The target is the arsenical resistance operon transcriptional repressor ArsD from Longimonas.

Target sequence: MPLPTFSASLNRTKATMPKEATMPTIDVFDPPMCCSTGVCGPEADETLVAFSGALRKLRRHGAEVTRYNPSTTPEAFMDTAVVYDALMDDGHDVLPLILVDGEIVHTGDYPSRDELNQLVGLEPA

Starting binder sequence: SLAKEIIEEQMEIFRKELREKGEKDIDEKEFFKDLLKEAPEEFFDERLKKYKTREEQREAALRIFRLMYILYKAMKEQ

Predicted complex (target, then binder):
Amino acid sequence: MPLPTFSASLNRTKATMPKEATMPTIDVFDPPMCCSTGVCGPEADETLVAFSGALRKLRRHGAEVTRYNPSTTPEAFMDTAVVYDALMDDGHDVLPLILVDGEIVHTGDYPSRDELNQLVGLEPA
Amino acid sequence: SLAKEIIEEQMEIFRKELREKGEKDIDEKEFFKDLLKEAPEEFFDERLKKYKTREEQREAALRIFRLMYILYKAMKEQ
Repeated sequence: MPLPTFSASLNRTKATMPKEATMPTIDVFDPPMCCSTGVCGPEADETLVAFSGALRKLRRHGAEVTRYNPSTTPEAFMDTAVVYDALMDDGHDVLPLILVDGEIVHTGDYPSRDELNQLVGLEPA
Repeated sequence: SLAKEIIEEQMEIFRKELREKGEKDIDEKEFFKDLLKEAPEEFFDERLKKYKTREEQREAALRIFRLMYILYKAMKEQ
């Protein structure tokens, strides 16, 4: 059976292998801002627009993506222990803060699309 | 009712905490004025009633004030 060597499905990566086990859960905790998309005035922040697009693409490919805004969903910041503790320990500069499968993987700014894909496990480092 | 009493009690404790940290009087007053707009009593009622003891509810209220102040500071820096 001619499998590519990088195919880690030693498997046998036949149709019988479960596929949904690779879907990440991504939670993004945004800093306070006038809108969650970064389009609050005549000049959109290109980084925020690109980040939102990257999340939308990940969601289309099966990732469970949720964004939290302190103005509309403050309870998430209070009830998510790792997020609350990071804010108390290091202040609001840890925002934006990104969780993958419940663990903090990125803080303080918005990663690029390539960085985000690495953080969620879609690309090797 | 219960949330109101705890809110007022813990708000005063947090106010003293801010003064001990040297926060400016105007920032303190502005924060507490805006707090009533963003987190009405119903907001606290809903979050505090999931705790079984009054001491747990007091601790939770104080944690909420601390979080809200950090986020308030973030907004002022924009």

Every structure and outcome here is a computed prediction, and none has been confirmed by experiment.

Problem 1. What does R63L, in helix 4 of the starting binder, do to predicted binding?

Solution. The variant is predicted to bind more weakly and is set aside. Arg63 rests against target Tyr84 and hydrogen-bonds to it through its own backbone. Leu63 touches Tyr84 and target Met78 but lacks that bond, while binder Phe43 loses Met78 and binder Leu67 loses Tyr84. The new hydrophobic contact apparently does not cover these losses.

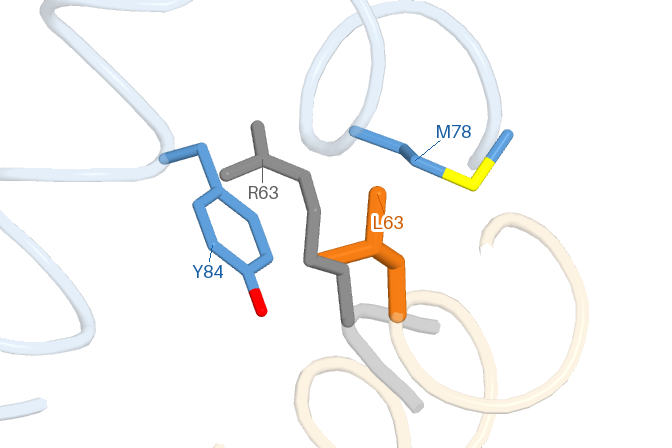
R63L is shown with the old side chain in gray, the new one in orange, and target Met78 and Tyr84 in blue. Each close-up shows one of several predicted models, with close polar atoms joined by dashes; the text follows the consensus of the predictions, so the two can differ.

Problem 2. How does the starting binder fare with L67M and K73H, both in helix 4?

Solution. The predicted effect is strongly negative, and neither substitution is kept. Leu67 sits among target Phe77, Met78, Tyr84 and Met88. Met67 trades Phe77 for target Leu87, and His73 gives up the faint contact of Lys73 with target His92. The binder shifts, bringing its Lys37 to target Thr72 while its Ile64 and Ile70 lose Met78 and His92, respectively. The longer methionine may fit this patch differently, but the two effects cannot be separated.

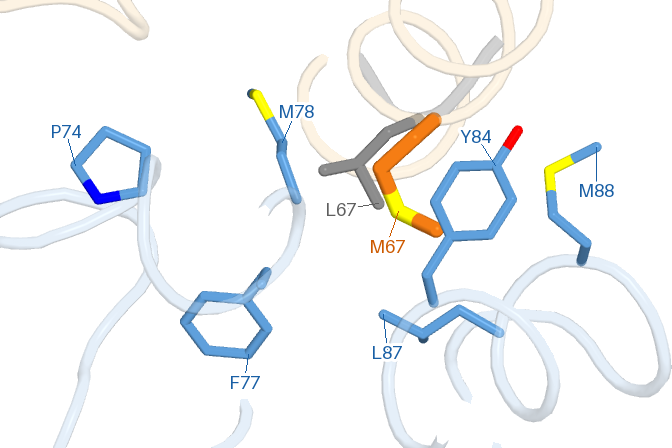
L67M is shown among target Phe77, Met78, Tyr84, Leu87 and Met88.

Problem 3. What follows from combining L67Q and A74I in the binder's helix 4?

Solution. By the model, this design is far less likely to bind, and it is dropped. It cannot be placed reliably on the target, so its contacts are unknown. Glutamine brings a polar amide to the hydrophobic site of Leu67, and isoleucine adds bulk where Ala74 meets target Pro32 and His92. Either could be responsible.

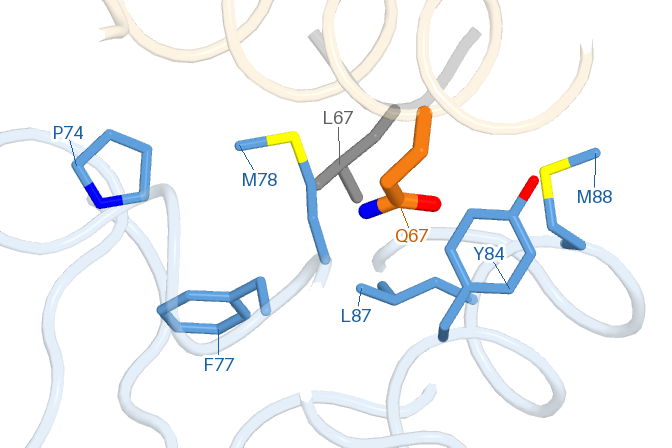
L67Q appears with target Phe77, Met78, Tyr84 and Met88.

Problem 4. What happens when the binder carries L67D alone?

Solution. It is predicted to bind much more weakly, so the starting binder remains the best design so far. Again, no dependable arrangement of the complex emerges. This time position 67 alone is responsible, probably because burying a charged carboxylate against target Phe77, Met78 and Met88 strips away its water with little in return.

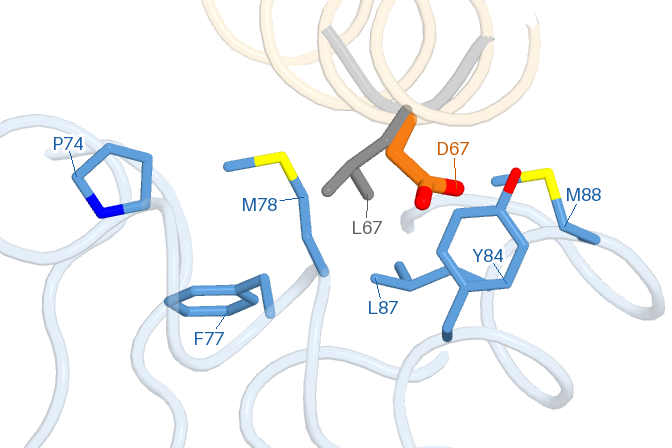
L67D is laid onto the earlier design's pose, beside target Phe77, Met78, Tyr84 and Met88.

Problem 5. How does R66Q, one position earlier in the binder, change the prediction?

Solution. The predicted effect is negative, and Arg66 stays. The arginine only grazes target Tyr84 and Met88, whereas Gln66 settles against Met88 and binder Leu67 gains target Leu87. These added contacts do not explain the decline.

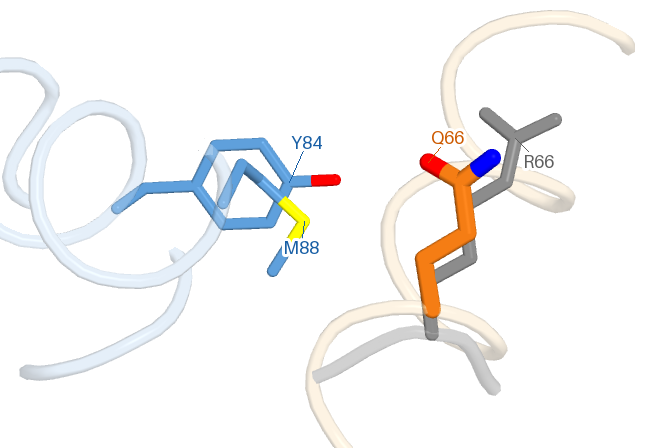
R66Q is shown next to target Tyr84 and Met88.

Problem 6. What is the result of R63S together with K73T in the binder's helix 4?

Solution. The model makes this variant less likely to bind, and it is not kept. Ser63 only brushes target Tyr84, without the packing and backbone hydrogen bond of Arg63. Position 73 remains at the fringe of target His92. Together with round 1, this suggests that arginine is useful at 63, although K73T may contribute.

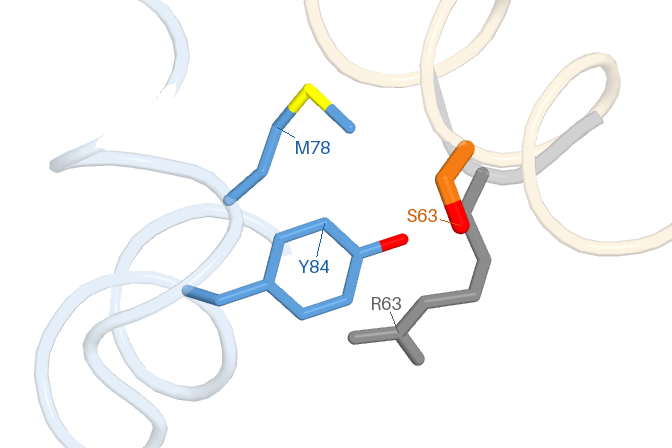
R63S is shown near target Met78 and Tyr84.

Problem 7. How does the binder respond to I64A and L71F, both in helix 4?

Solution. It is predicted to bind more tightly and becomes the best design so far. Leu71 touches target Pro70, while Phe71 also reaches target Pro32, Phe77 and Leu87. Ala64 retains little of the contact of Ile64 with target Met78. The aromatic ring plausibly fills a hydrophobic hollow that leucine leaves partly empty, but this round does not isolate either substitution.

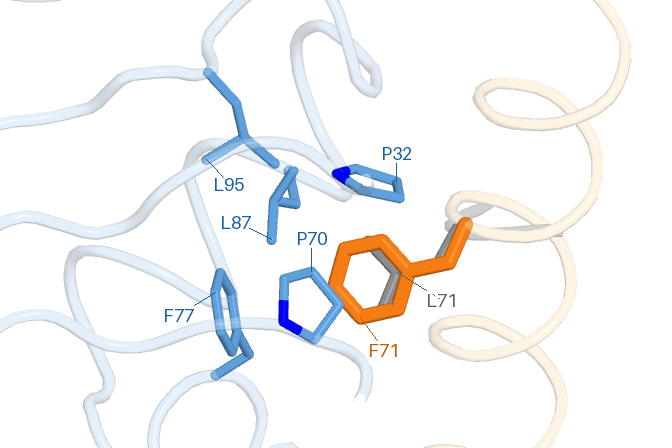
L71F is shown among target Pro32, Pro70, Phe77, Leu87 and Leu95.

Problem 8. With Ala64 and Phe71 in the binder, what do A60M and I70F in the same helix do?

Solution. The predicted effect is negative, and both are discarded. Met60 lies against target Met78, which Ala60 hardly reaches. Phe70 keeps target Leu87 and His92 but exchanges Met88 for Gly91. Elsewhere, binder Arg66 gains a hydrogen bond to target Tyr84 and binder Phe71 reaches target Leu95. However, binder Arg63 and Glu77 lose their hydrogen bonds, and binder Ala74 leaves target Pro32. The extra bulk may unsettle its neighbors.

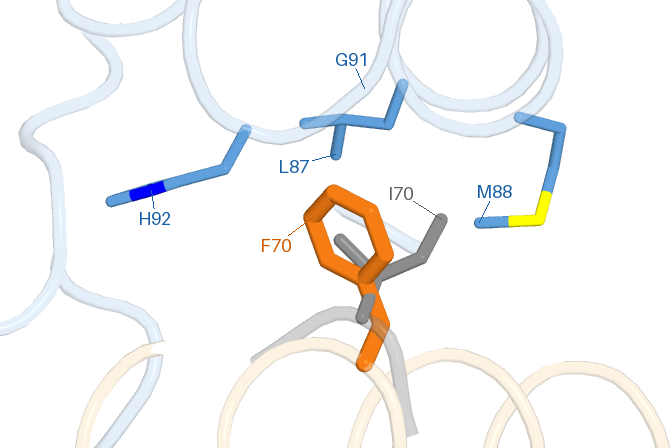
I70F appears beside target Leu87, Met88, Gly91 and His92.

Problem 9. What comes of R47Y in the binder's helix 3 combined with L67A in helix 4?

Solution. By the model, the variant is more likely to bind, and both substitutions are carried forward. Arg47 forms a salt bridge with target Glu75. Tyr47 instead lies across target Glu75, Met78 and Asp79 and hydrogen-bonds to Asp79. Ala67 gives up most of leucine's packing, and binder Arg63 loses its backbone bond to target Tyr84, but binder Phe43 and Met68 gain target Pro74 and Met78, respectively.

Leucine is therefore dispensable at 67 in this setting, perhaps because alanine is small and buries no polar group. Whether it helps or is merely offset by Tyr47 is unresolved.

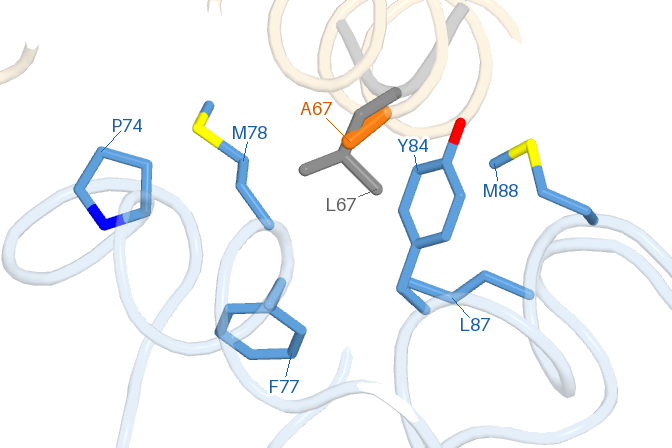
L67A is shown with target Phe77, Met78, Tyr84 and Met88.

Problem 10. How does A64G, in the binder's helix 4, compare with the best design so far?

Solution. Predicted binding is about the same, so Ala64 stays. In this design alanine rests on target Met78. Glycine scarcely reaches that residue, while binder Phe43 gains contact with it. The methyl group at 64 seems to matter little, or its loss is compensated.

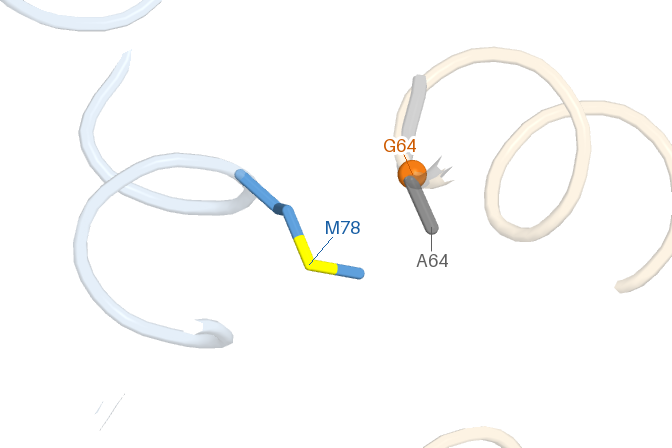
A64G is shown beside target Met78.

Problem 11. What is the effect of M68F in the same binder helix?

Solution. The design is predicted to bind more tightly, and Phe68 is adopted. Met68 touches target Met78, while the ring covers both Met78 and target Pro74. Binder Phe43 and Ala67 also close onto Met78, although binder Phe71 loses target Leu87. This single substitution earns the credit, probably because a broad, rigid ring suits the nonpolar surface of proline and methionine.

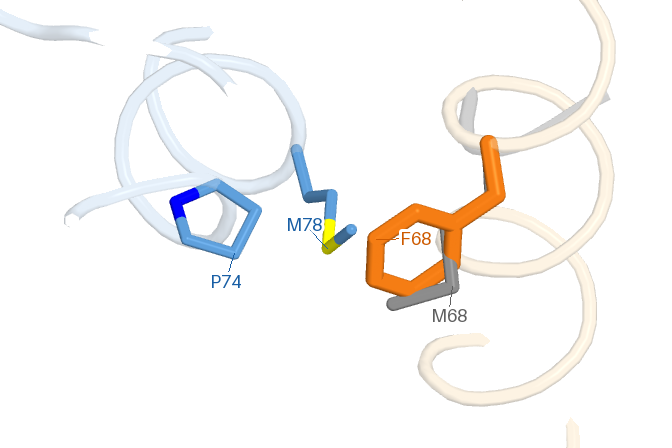
M68F is shown against target Pro74 and Met78.

Problem 12. How do Y51P, in a binder loop, and E77R, near the end of helix 4, fare together?

Solution. The predicted effect is strongly negative, and the pair is dropped. Tyr51 hydrogen-bonds to target Asp79 and Glu77 to target His92, but the variant has no trustworthy placement to compare. Proline removes the hydroxyl and constrains the loop, while arginine reverses a charge. Either or both might disrupt the interface.

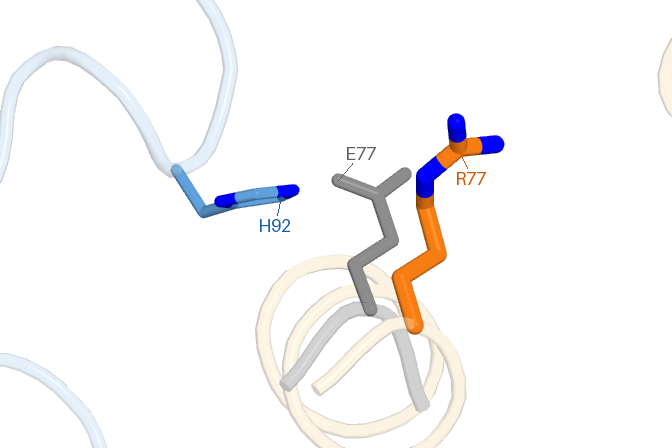
E77R is laid onto the earlier design's pose, near target His92.

Problem 13. What do I26S in the binder's helix 2 and E46K in helix 3 do?

Solution. The predicted effect is positive, making this the best design so far. Neither position has a consistent contact with the target before or after, so contacts do not explain the gain. An influence on the binder's fold or overall charge is possible.

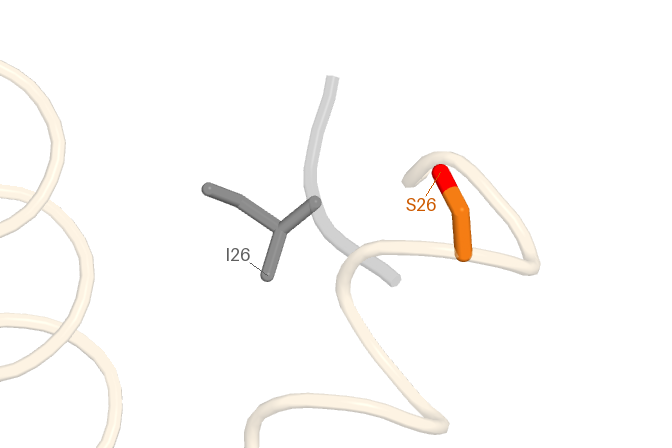
I26S is shown with the old binder laid onto the new pose and no target residue close enough to draw.

Problem 14. What happens when this binder receives E77M?

Solution. By the model, it is about as likely to bind, and Glu77 is retained. Glutamate both touches and hydrogen-bonds to target His92, whereas methionine only touches it. The bond thus appears dispensable, and its loss alone is unlikely to explain round 12.

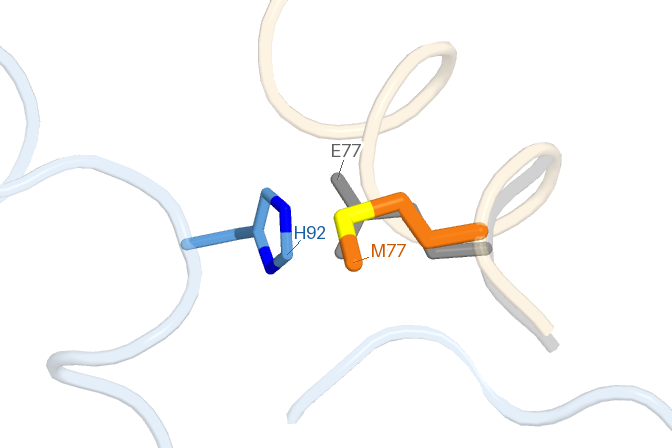
E77M appears next to target His92.

Problem 15. How does the binder fare with F43Y in helix 3 and M75D in helix 4?

Solution. It is predicted to bind more weakly, so neither is kept. Phe43 presses against target Pro74 and Met78, which Tyr43 only skims. Met75 covers target Pro32 and Met33, while Asp75 makes no lasting contact. Binder Phe71 regains target Leu87, but binder Ala67 and Ala74 lose packing, and binder Gln78 loses its hydrogen bond to the backbone of target Cys34. Both substitutions add polarity at nonpolar contacts, and either may account for the decline.

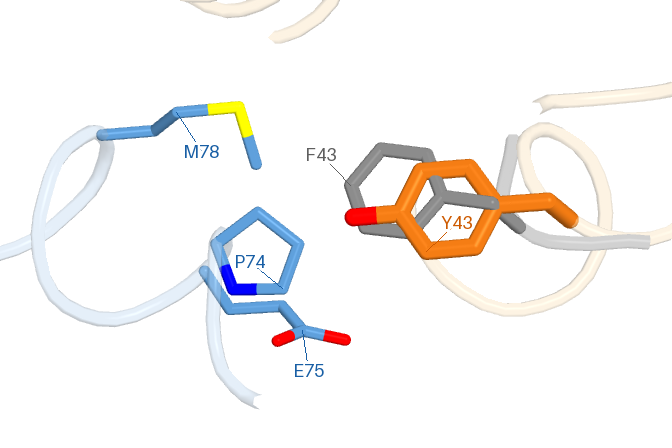
F43Y is shown with target Pro74, Glu75 and Met78.

Problem 16. What does A64V do in the binder's helix 4?

Solution. The predicted effect is roughly neutral, and Ala64 remains. Both side chains lie against target Met78. With valine, binder Tyr51 loses its hydrogen bond to target Asp79, and binder Arg63 loses its salt bridge to Asp79 and its bond to the Met78 backbone. The contacts do not explain why these losses cost so little.

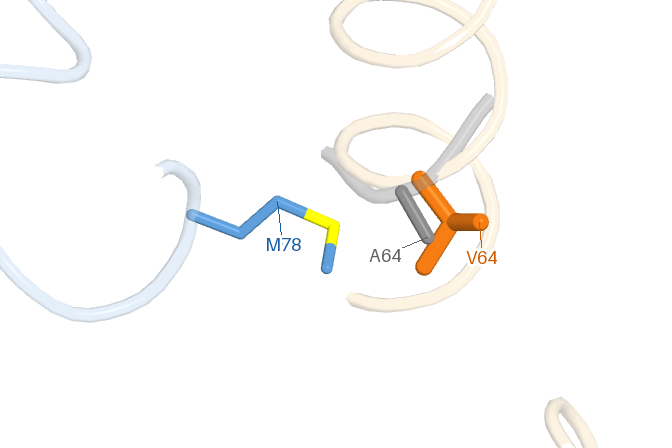
A64V is shown beside target Met78.

The best design overall comes from round 13 and carries I26S, E46K, R47Y, I64A, L67A, M68F and L71F. It is predicted to bind far more tightly than the starting binder, with a confidently modelled interface.

Final binder sequence: SLAKEIIEEQMEIFRKELREKGEKDSDEKEFFKDLLKEAPEEFFDKYLKKYKTREEQREAALRAFRAFYIFYKAMKEQ

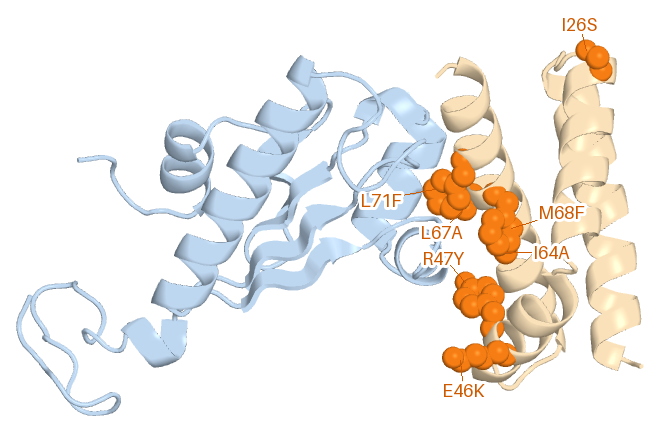
The final complex is shown with the target in pale blue, the binder in pale orange, and side chains that differ from the start as orange spheres.

The predictions favor a binder that covers the target's hydrophobic surface with well-placed rings. Binder Phe43 and Phe68 cover target Pro74 and Met78, and binder Phe71 sits among target Pro32, Pro70 and Phe77. Of these, only Phe68 is supported by a single substitution. Binder Ile70 meets target Leu87, Met88 and His92, while binder Ala74 and Met75 extend the nonpolar face to target Pro32.

Around this core, the favored design places Tyr47, Lys50, Tyr51 and Arg63 at target Asp79, offering hydrogen bonds and positive charge. Arginine is preferred over the replacements tried at binder positions 63 and 66, beside target Tyr84. Binder position 64 accepts glycine, alanine or valine, position 67 accepts alanine alongside Tyr47, and position 77 accepts glutamate or methionine.

The clearest thing to avoid, by the model, is aspartate at binder position 67. The predictions also disfavor designs with methionine or glutamine there, extra bulk at 60 and 70, added polarity at 43 and 75, or Pro51 with Arg77, though each of these warnings rests on paired substitutions.